The target was a HicB family protein from Legionellales.

Target sequence: MLQYKGYIGHAVFDDLNELFFGEIINTQTVITFQATMSHQLKNAFMEAIDNYLKSCEKQLKEPELPLSGQLALTVSPELHRDVFMAAKNSGVSLNVWICSALRHAVCRH

Starting nanobody, numbered sequentially rather than by an antibody scheme: QLQLVESGGGLVQAGGSMRLSCAASRNVSRFLVGWHRQAPGKQRELVAKIFGTKISYADSVKGRFTISRDNTKNTVYLQMNSLKVEDTAVYYCAANSVREAETYWGQGTQVTVSS

The predicted pose of the binder on its target:
Amino acid sequence: MLQYKGYIGHAVFDDLNELFFGEIINTQTVITFQATMSHQLKNAFMEAIDNYLKSCEKQLKEPELPLSGQLALTVSPELHRDVFMAAKNSGVSLNVWICSALRHAVCRH
Amino acid sequence: QLQLVESGGGLVQAGGSMRLSCAASRNVSRFLVGWHRQAPGKQRELVAKIFGTKISYADSVKGRFTISRDNTKNTVYLQMNSLKVEDTAVYYCAANSVREAETYWGQGTQVTVSS
């Protein structure tokens, strides 16, 4: 995994096209990079991010921040109460309880 | 699974133009998408590819062919201008991504360039 300015990159080798190709995995915005040699991958990754940020600046757009682990959710009052009580009964914070539940849901498949 | 369907092939005179379409069953904005071609008795060769903002072409088609993508239609195009008899082939669309190990291929569309 490549890391730069909070962005996380992943790349694989493509036999068909004889190159490494990769993407930023922690944004919804599609940001891609490629290199013919493995030792060029880090530079290609950093350059793709810098170009993305420069493009946003030129267009007067806010860049998409990489996924930080912070979520904003709206839930029904009933669900909010039930989760609050479940966390309290388990002796953990609301945040800890929710993270555990989300981890279980992600690992189900 | 990703399904790719090529269209737009047919018969065209040398010097003419033709546009091929590769319609994908879902969004391919994260895919490396390429056009390949295979003439009778020859090996399949890459013609053009697009990945993110990066585009490249085989030397034999540079300046004559243009690849483009419309993400709202999940479609990749190959605009072929100044066609030559040697461009006659079955043209295939192929796609792969960092996240999926499988390369997906379309069925191909025949392009025939007559003199």
């Amino acid at each position: 995994m490549l890391q730069y300015k909070g962005y996380i990159g992943h790349a694989v080798f493509d036999d068909l096209n004889e190159l490494f190709f990769g993407e930023i995995i922690n944004t919804q915005t599609v940001i891609t990079f490629q290199a013919t040699m493995s030792h060029q991958l880090k530079n290609a990754f950093m350059e793709a991010i810098d170009n993305y940020l420069k493009s946003c600046e030129k267009q007067l757009k806010e860049p998409e921040l990489p996924l930080s682990g912070q979520l904003a959710l709206t839930v029904s009052p009933e669900l909010h109460r039930d989760v609050f009580m479940a966390a309290k009964n388990s002796g953990v914070s609301l945040n800890v309880w929710i993270c555990s539940a989300l981890r279980h849901a992600v690992c189900r498949h | 699974q990703l399904q790719l369907v090529e269209s737009g092939g047919g018969l065209v005179q040398a010097g003419g133009s033709m546009r091929l379409s590769c319609a994908a069953s879902r969004n391919v904005s994260r895919f490396l998408v390429g056009w390949h071609r295979q003439a009778p008795g020859k090996q399949r060769e890459l013609v053009a590819k697009i990945f993110g903002t990066k585009i490249s072409y085989a030397d034999s088609v540079k300046g004559r062919f243009t690849i483009s993508r419309d993400n709202t239609k999940n479609t990749v195009y190959l605009q072929m201008n100044s066609l030559k008899v040697e461009d006659t082939a079955v043209y295939y669309c192929a796609a792969n991504s960092v996240r999926e190990a499988e390369t997906y291929w379309g069925q191909g569309t025949q392009v025939t360039v007559s003199s």

Every structure and outcome described here came from computed predictions, not from measurements.

The first step made two replacements in the binder, K to Q at position 49 in CDR2 and S to T at position 97 in CDR3. Expected affinity was essentially unchanged, so the starting design remained the baseline. Q49 kept the lysine's contact with target N17 but lost L19, while T97 only grazed target F21, as the serine had. Binder L46 also reached target N17, perhaps offsetting the loss.

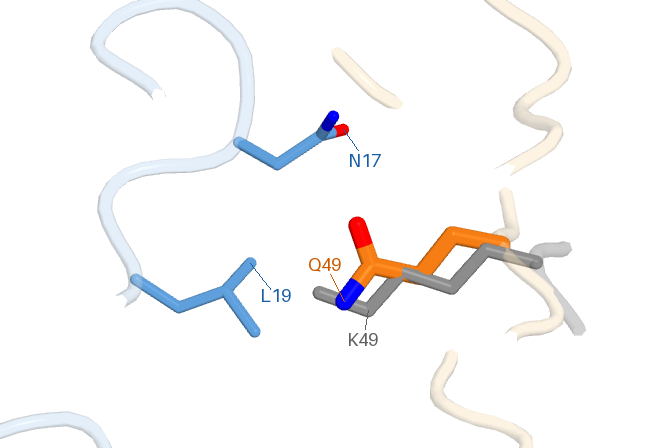
K to Q at position 49 near target N17 and L19, with the old side chain in gray, the new one in orange and target residues in blue. These views use one predicted model apiece and draw its polar contacts as dashes; the discussion ignores those that don't recur across predictions.

Next came S to D at position 56 in CDR2, which was expected to enhance affinity and became the baseline. The serine had made no consistent contact, whereas the aspartate just reached target Q34. A carboxylate can accept a hydrogen bond from a glutamine amide, so the pairing was plausible, although so light a contact explained the gain only in part.

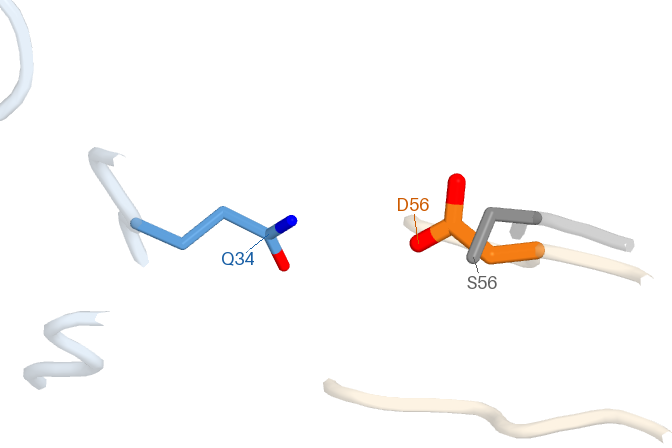
S to D at position 56, shown with target Q34.

Changing N to F at position 96 in CDR3 was expected to reduce affinity. The asparagine had hydrogen-bonded to target D14 and rested against F21. Phenylalanine touched target V12, D14 and F21 but could not make that bond, and binder K49, V98 and R99 each lost some packing. A nonpolar ring was probably a poor partner for the charged D14.

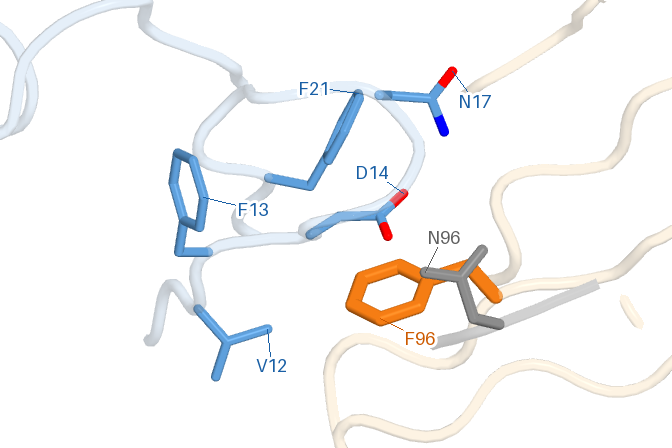
N to F at position 96, with target V12, D14 and F21.

With V to S at position 98, also in CDR3, the expectation was reduced affinity. The valine had nestled among target H10, V12, F21, G22 and E23, all on strands. Serine retained F21 and made a backbone hydrogen bond to H10, but gave up the other packing. A new contact between binder R99 and target I25 apparently did not make up for the lost nonpolar surface.

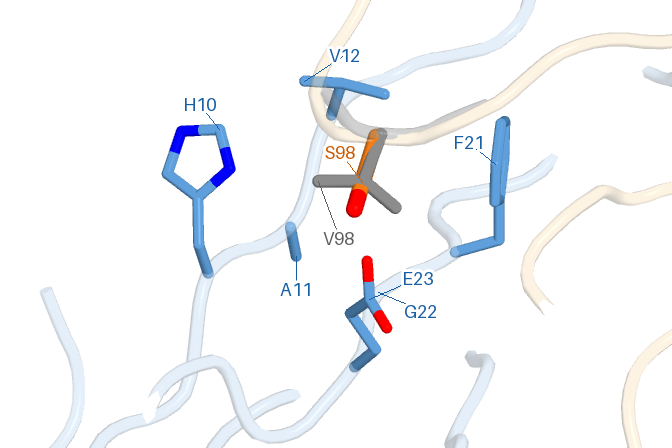
V to S at position 98, among target H10, V12, F21, G22 and E23.

The replacement of V to A at position 98 was expected to reduce affinity sharply. The binder could not be placed reliably on the target, leaving no new contacts to interpret. Alanine lacks valine's branching methyl groups, so it may have left the patch around target V12 and F21 underfilled.

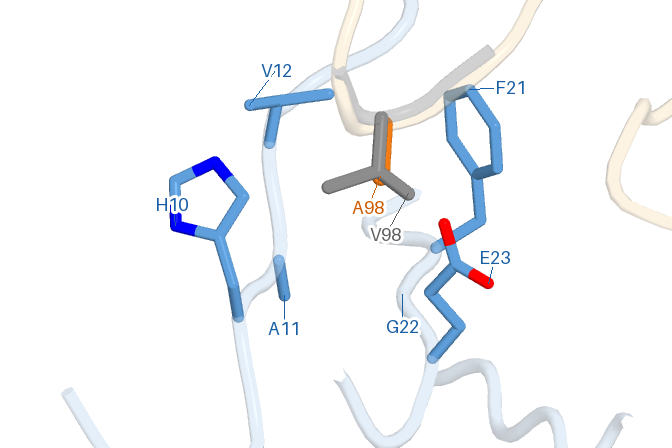
V to A at position 98, with target H10, V12, F21, G22 and E23.

Another step tried V to W at position 98, and a large reduction in affinity was predicted. Again, no dependable binding arrangement emerged. Since both smaller and larger residues had now fared worse, the site seemed to need a particular size and shape, beyond simple hydrophobicity.

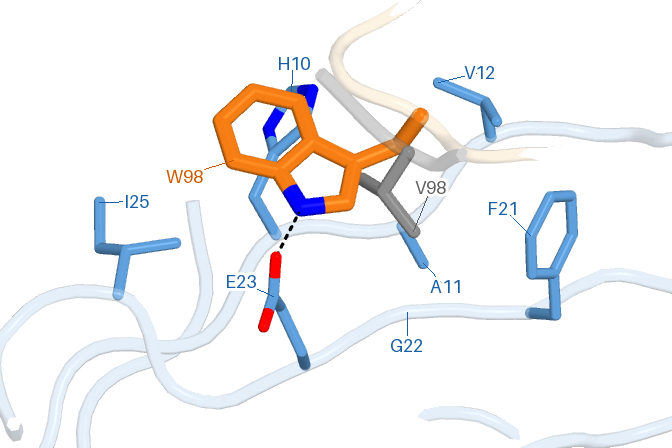
V to W at position 98, with target H10, V12, F21, E23 and I25.

Pairing F to Y at position 51 in CDR2 with S to D at position 97 was expected to reduce affinity greatly. In the baseline, F51 lay against target F21, G22 and T32, and S97 brushed F21. The variant's placement was uncertain. A charge beside the target's aromatic ring could have been costly, but this step could not separate the two replacements.

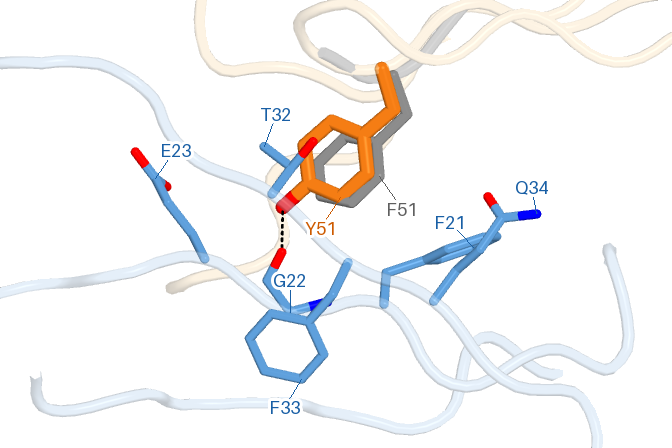
F to Y at position 51, with target F21, G22 and T32.

The next pair, R to K at position 30 in CDR1 and N to R at position 96, was predicted to reduce affinity. R30 had formed a salt bridge with target E23 and hydrogen bonds to the backbone of T27 and Q28. Lysine, lacking arginine's broad spread of hydrogen-bond donors, kept only the contact with target V30. R96 exchanged the hydrogen bond to target D14 for a salt bridge. The losses at position 30 offered a likely explanation, though neither replacement was tested alone.

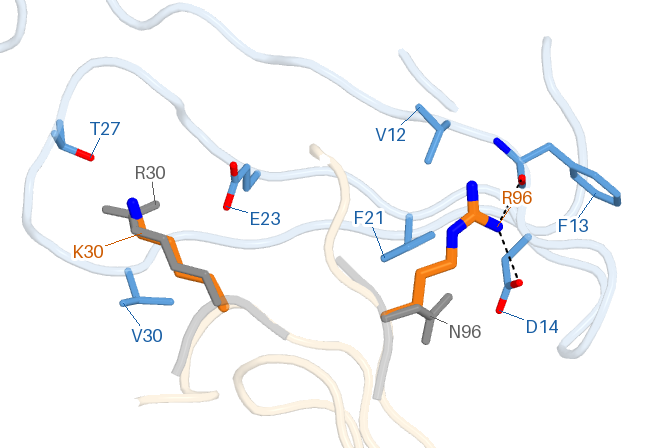
R to K at position 30 and N to R at position 96, with target D14, F21, E23, T27 and V30.

Reduced affinity was also expected from A to M at position 94 in CDR3. Alanine had made glancing contact with target L16, and the longer methionine merely skimmed L16 and N17. Meanwhile, binder L32 lost its contact with target N17. The extra bulk may have disturbed the fit against this target loop without adding useful packing.

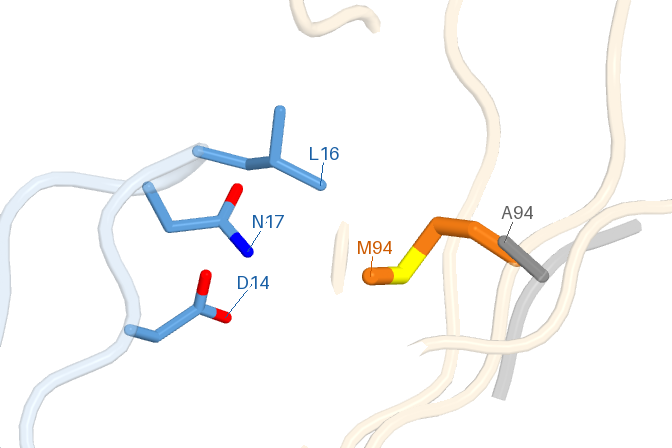
A to M at position 94, near target D14, L16 and N17.

A further step combined S to R at position 29 in CDR1 with V to A at position 98, and it was expected to reduce affinity. R29 settled against target V30, which the serine had only brushed, but binder R30 lost its hydrogen bond to the target's T27 backbone. A98 kept target F21 and made a backbone hydrogen bond to H10, losing valine's wider packing. The setback was milder than with A98 alone, suggesting that R29 partly compensated.

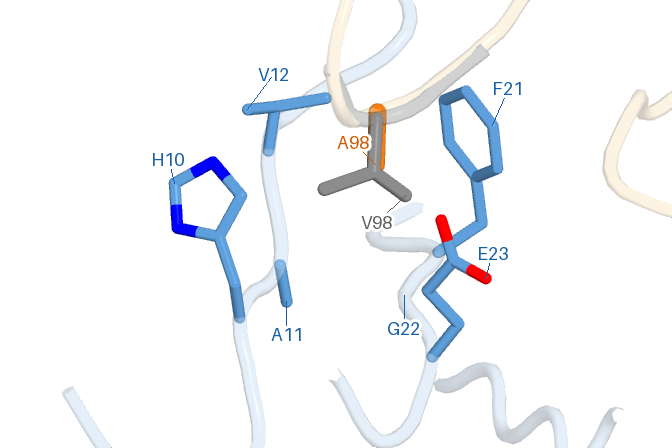
V to A at position 98, shown beside target H10, V12, F21, G22 and E23.

On its own, S to F at position 97 was predicted to reduce affinity severely. The serine had sat at the edge of target F21, and the variant gave no trustworthy complex. Threonine had been tolerated here in the first step, so a large ring may have crowded the interface or changed the shape of CDR3.

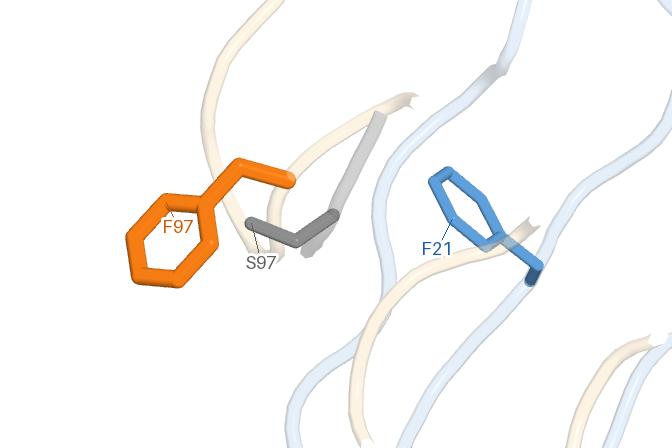
S to F at position 97 near target F21, with the variant laid onto the earlier design's pose.

Two neighboring CDR2 replacements, G to Q at position 52 and T to Y at position 53, were expected to reduce affinity steeply. Both original residues had lightly touched target T32, and the variant could not be positioned with confidence. Added bulk or the loss of glycine's backbone freedom might have been responsible. The baseline still differed from the start only by D56.

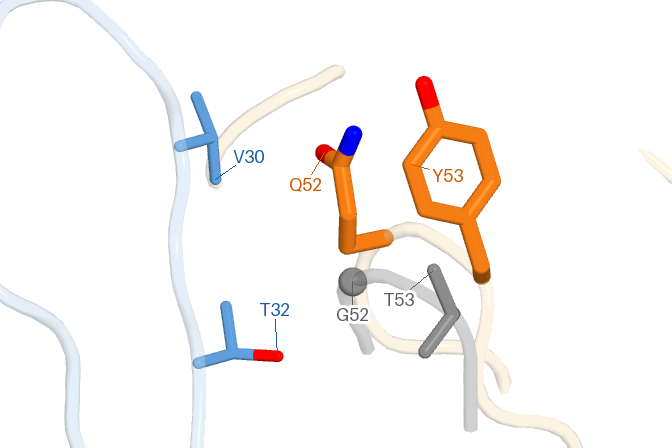
G to Q at position 52 and T to Y at position 53, with target V30 and T32.

Then came F to Y at position 51 together with K to I at position 54, both in CDR2. The pair was expected to enhance affinity and joined D56 in the baseline. Y51 preserved the ring's contacts with target F21, G22 and T32, added a hydrogen bond to the G22 backbone, and bonded to T32 through its own backbone. I54 lay against target F33 as well as Q34, where the lysine had reached only Q34. Binder K49 gained a hydrogen bond to target Q34, while it and binder L32 lost touch with target N17.

Either replacement could have helped by fitting more closely to the target's strands. The result also cast suspicion on D97 in the earlier pairing with Y51.

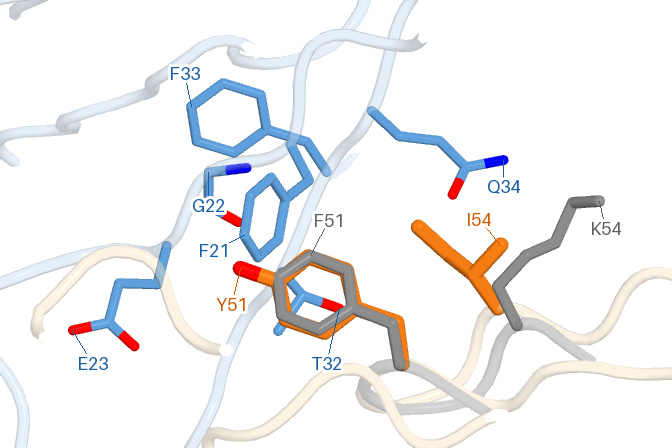
F to Y at position 51 and K to I at position 54, with target F21, G22, T32, F33 and Q34.

Against this baseline, R to N at position 30 with V to I at position 98 was expected to reduce affinity drastically. No reliable arrangement was found for the variant. Asparagine was probably too short, and lacked the charge, to reproduce arginine's links to target E23 and the backbone of I24, T27 and Q28. Isoleucine may also have crowded target V12, F21 and G22, but its share of the loss was unknown.

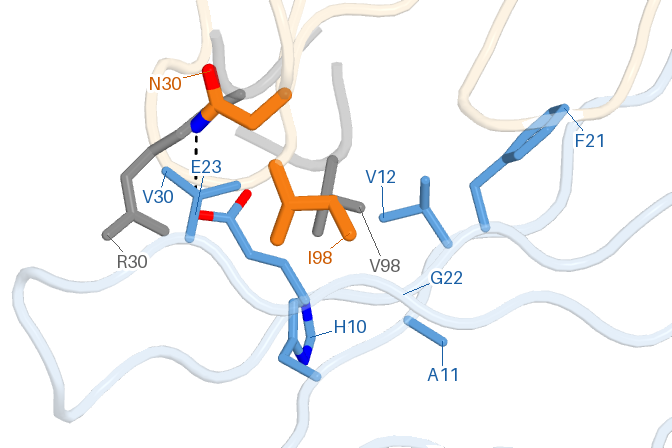
R to N at position 30 and V to I at position 98, with target V12, F21, G22, E23 and V30.

For K to H at position 49 combined with Y to H at position 51, the prediction was a large reduction in affinity. H49 touched target N17 but lost the hydrogen bond to Q34. H51 kept the ring packing and its backbone bond to target T32, yet no longer bonded to the G22 backbone. Both histidines may have been too short to reach the former polar partners.

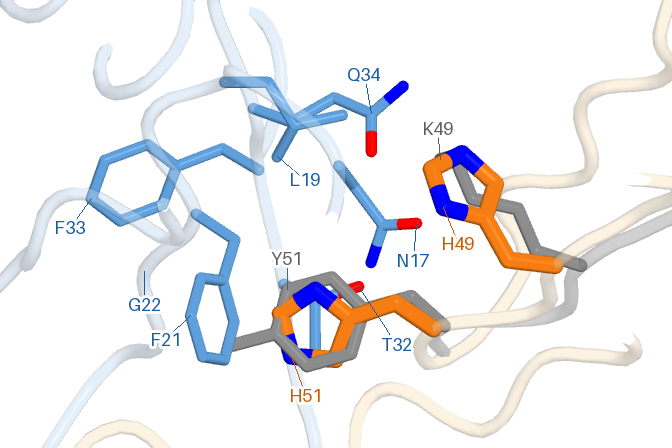
K to H at position 49 and Y to H at position 51, with target N17, F21, G22, T32 and Q34.

Changing V to F at position 98 was expected to reduce affinity by a wide margin. The ring kept target V12 and reached H10, E23 and I25, but left F21 and G22. Binder R30 also lost its hydrogen bond to the target's I24 backbone, although binder L32 regained target N17. The larger side chain seemed unable to sit where valine had.

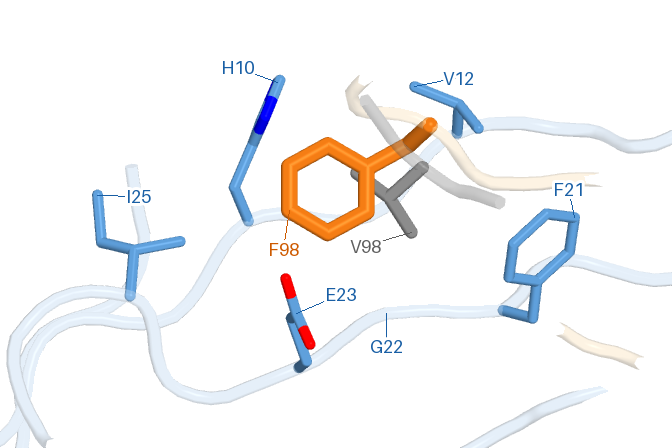
V to F at position 98, among target H10, V12, F21, G22, E23 and I25.

The replacement of L to A at position 32 in CDR1 was expected to enhance affinity, and it was carried forward. Alanine still touched target F21, as leucine had, and binder K49 recovered its contact with target N17. The smaller residue may have given the lysine room to settle, though the contacts changed too little to establish that.

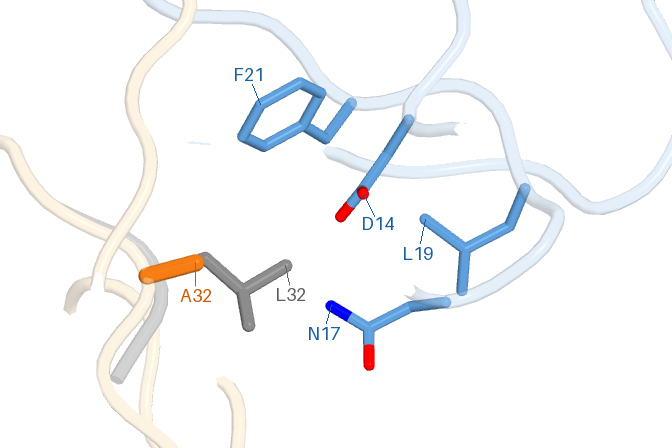
L to A at position 32, near target D14, N17, L19 and F21.

That design was the best overall, with a confidently modelled interface and an expected affinity far above that of the start. It carried L to A at position 32, F to Y at position 51, K to I at position 54 and S to D at position 56.

Final sequence: QLQLVESGGGLVQAGGSMRLSCAASRNVSRFAVGWHRQAPGKQRELVAKIYGTIIDYADSVKGRFTISRDNTKNTVYLQMNSLKVEDTAVYYCAANSVREAETYWGQGTQVTVSS

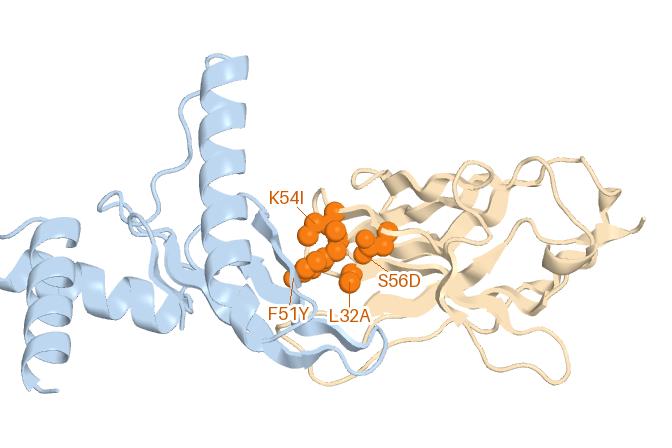
The whole final complex, with the target in pale blue, the binder in pale orange and side chains that differ from the start as orange spheres.

Overall, the predictions favored a binder that covered the target's strands around F21 with closely sized side chains and surrounded them with hydrogen bonds. At binder position 98, valine outperformed both smaller and aromatic alternatives. Position 51 suited an aromatic ring able to bond to the target's G22 backbone, with tyrosine favored in combination with a nonpolar I54 against target F33 and Q34. Alanine was enough at position 32, and the binder's framework residues H36 and W105 covered target L16.

Among the polar contacts, the favored design used binder R30 and R99 for salt bridges to target E23, with R30 also gripping the nearby target backbone. Binder N96 served target D14, while binder K49 and D56 both hydrogen-bonded to target Q34. The predictions argued against resizing V98, adding bulk at position 94, or putting phenylalanine at 96 or 97. With less certainty, because the replacements came in pairs, they also disfavored giving up R30, placing a negative charge at 97, enlarging positions 52 and 53, and using histidines at 49 and 51.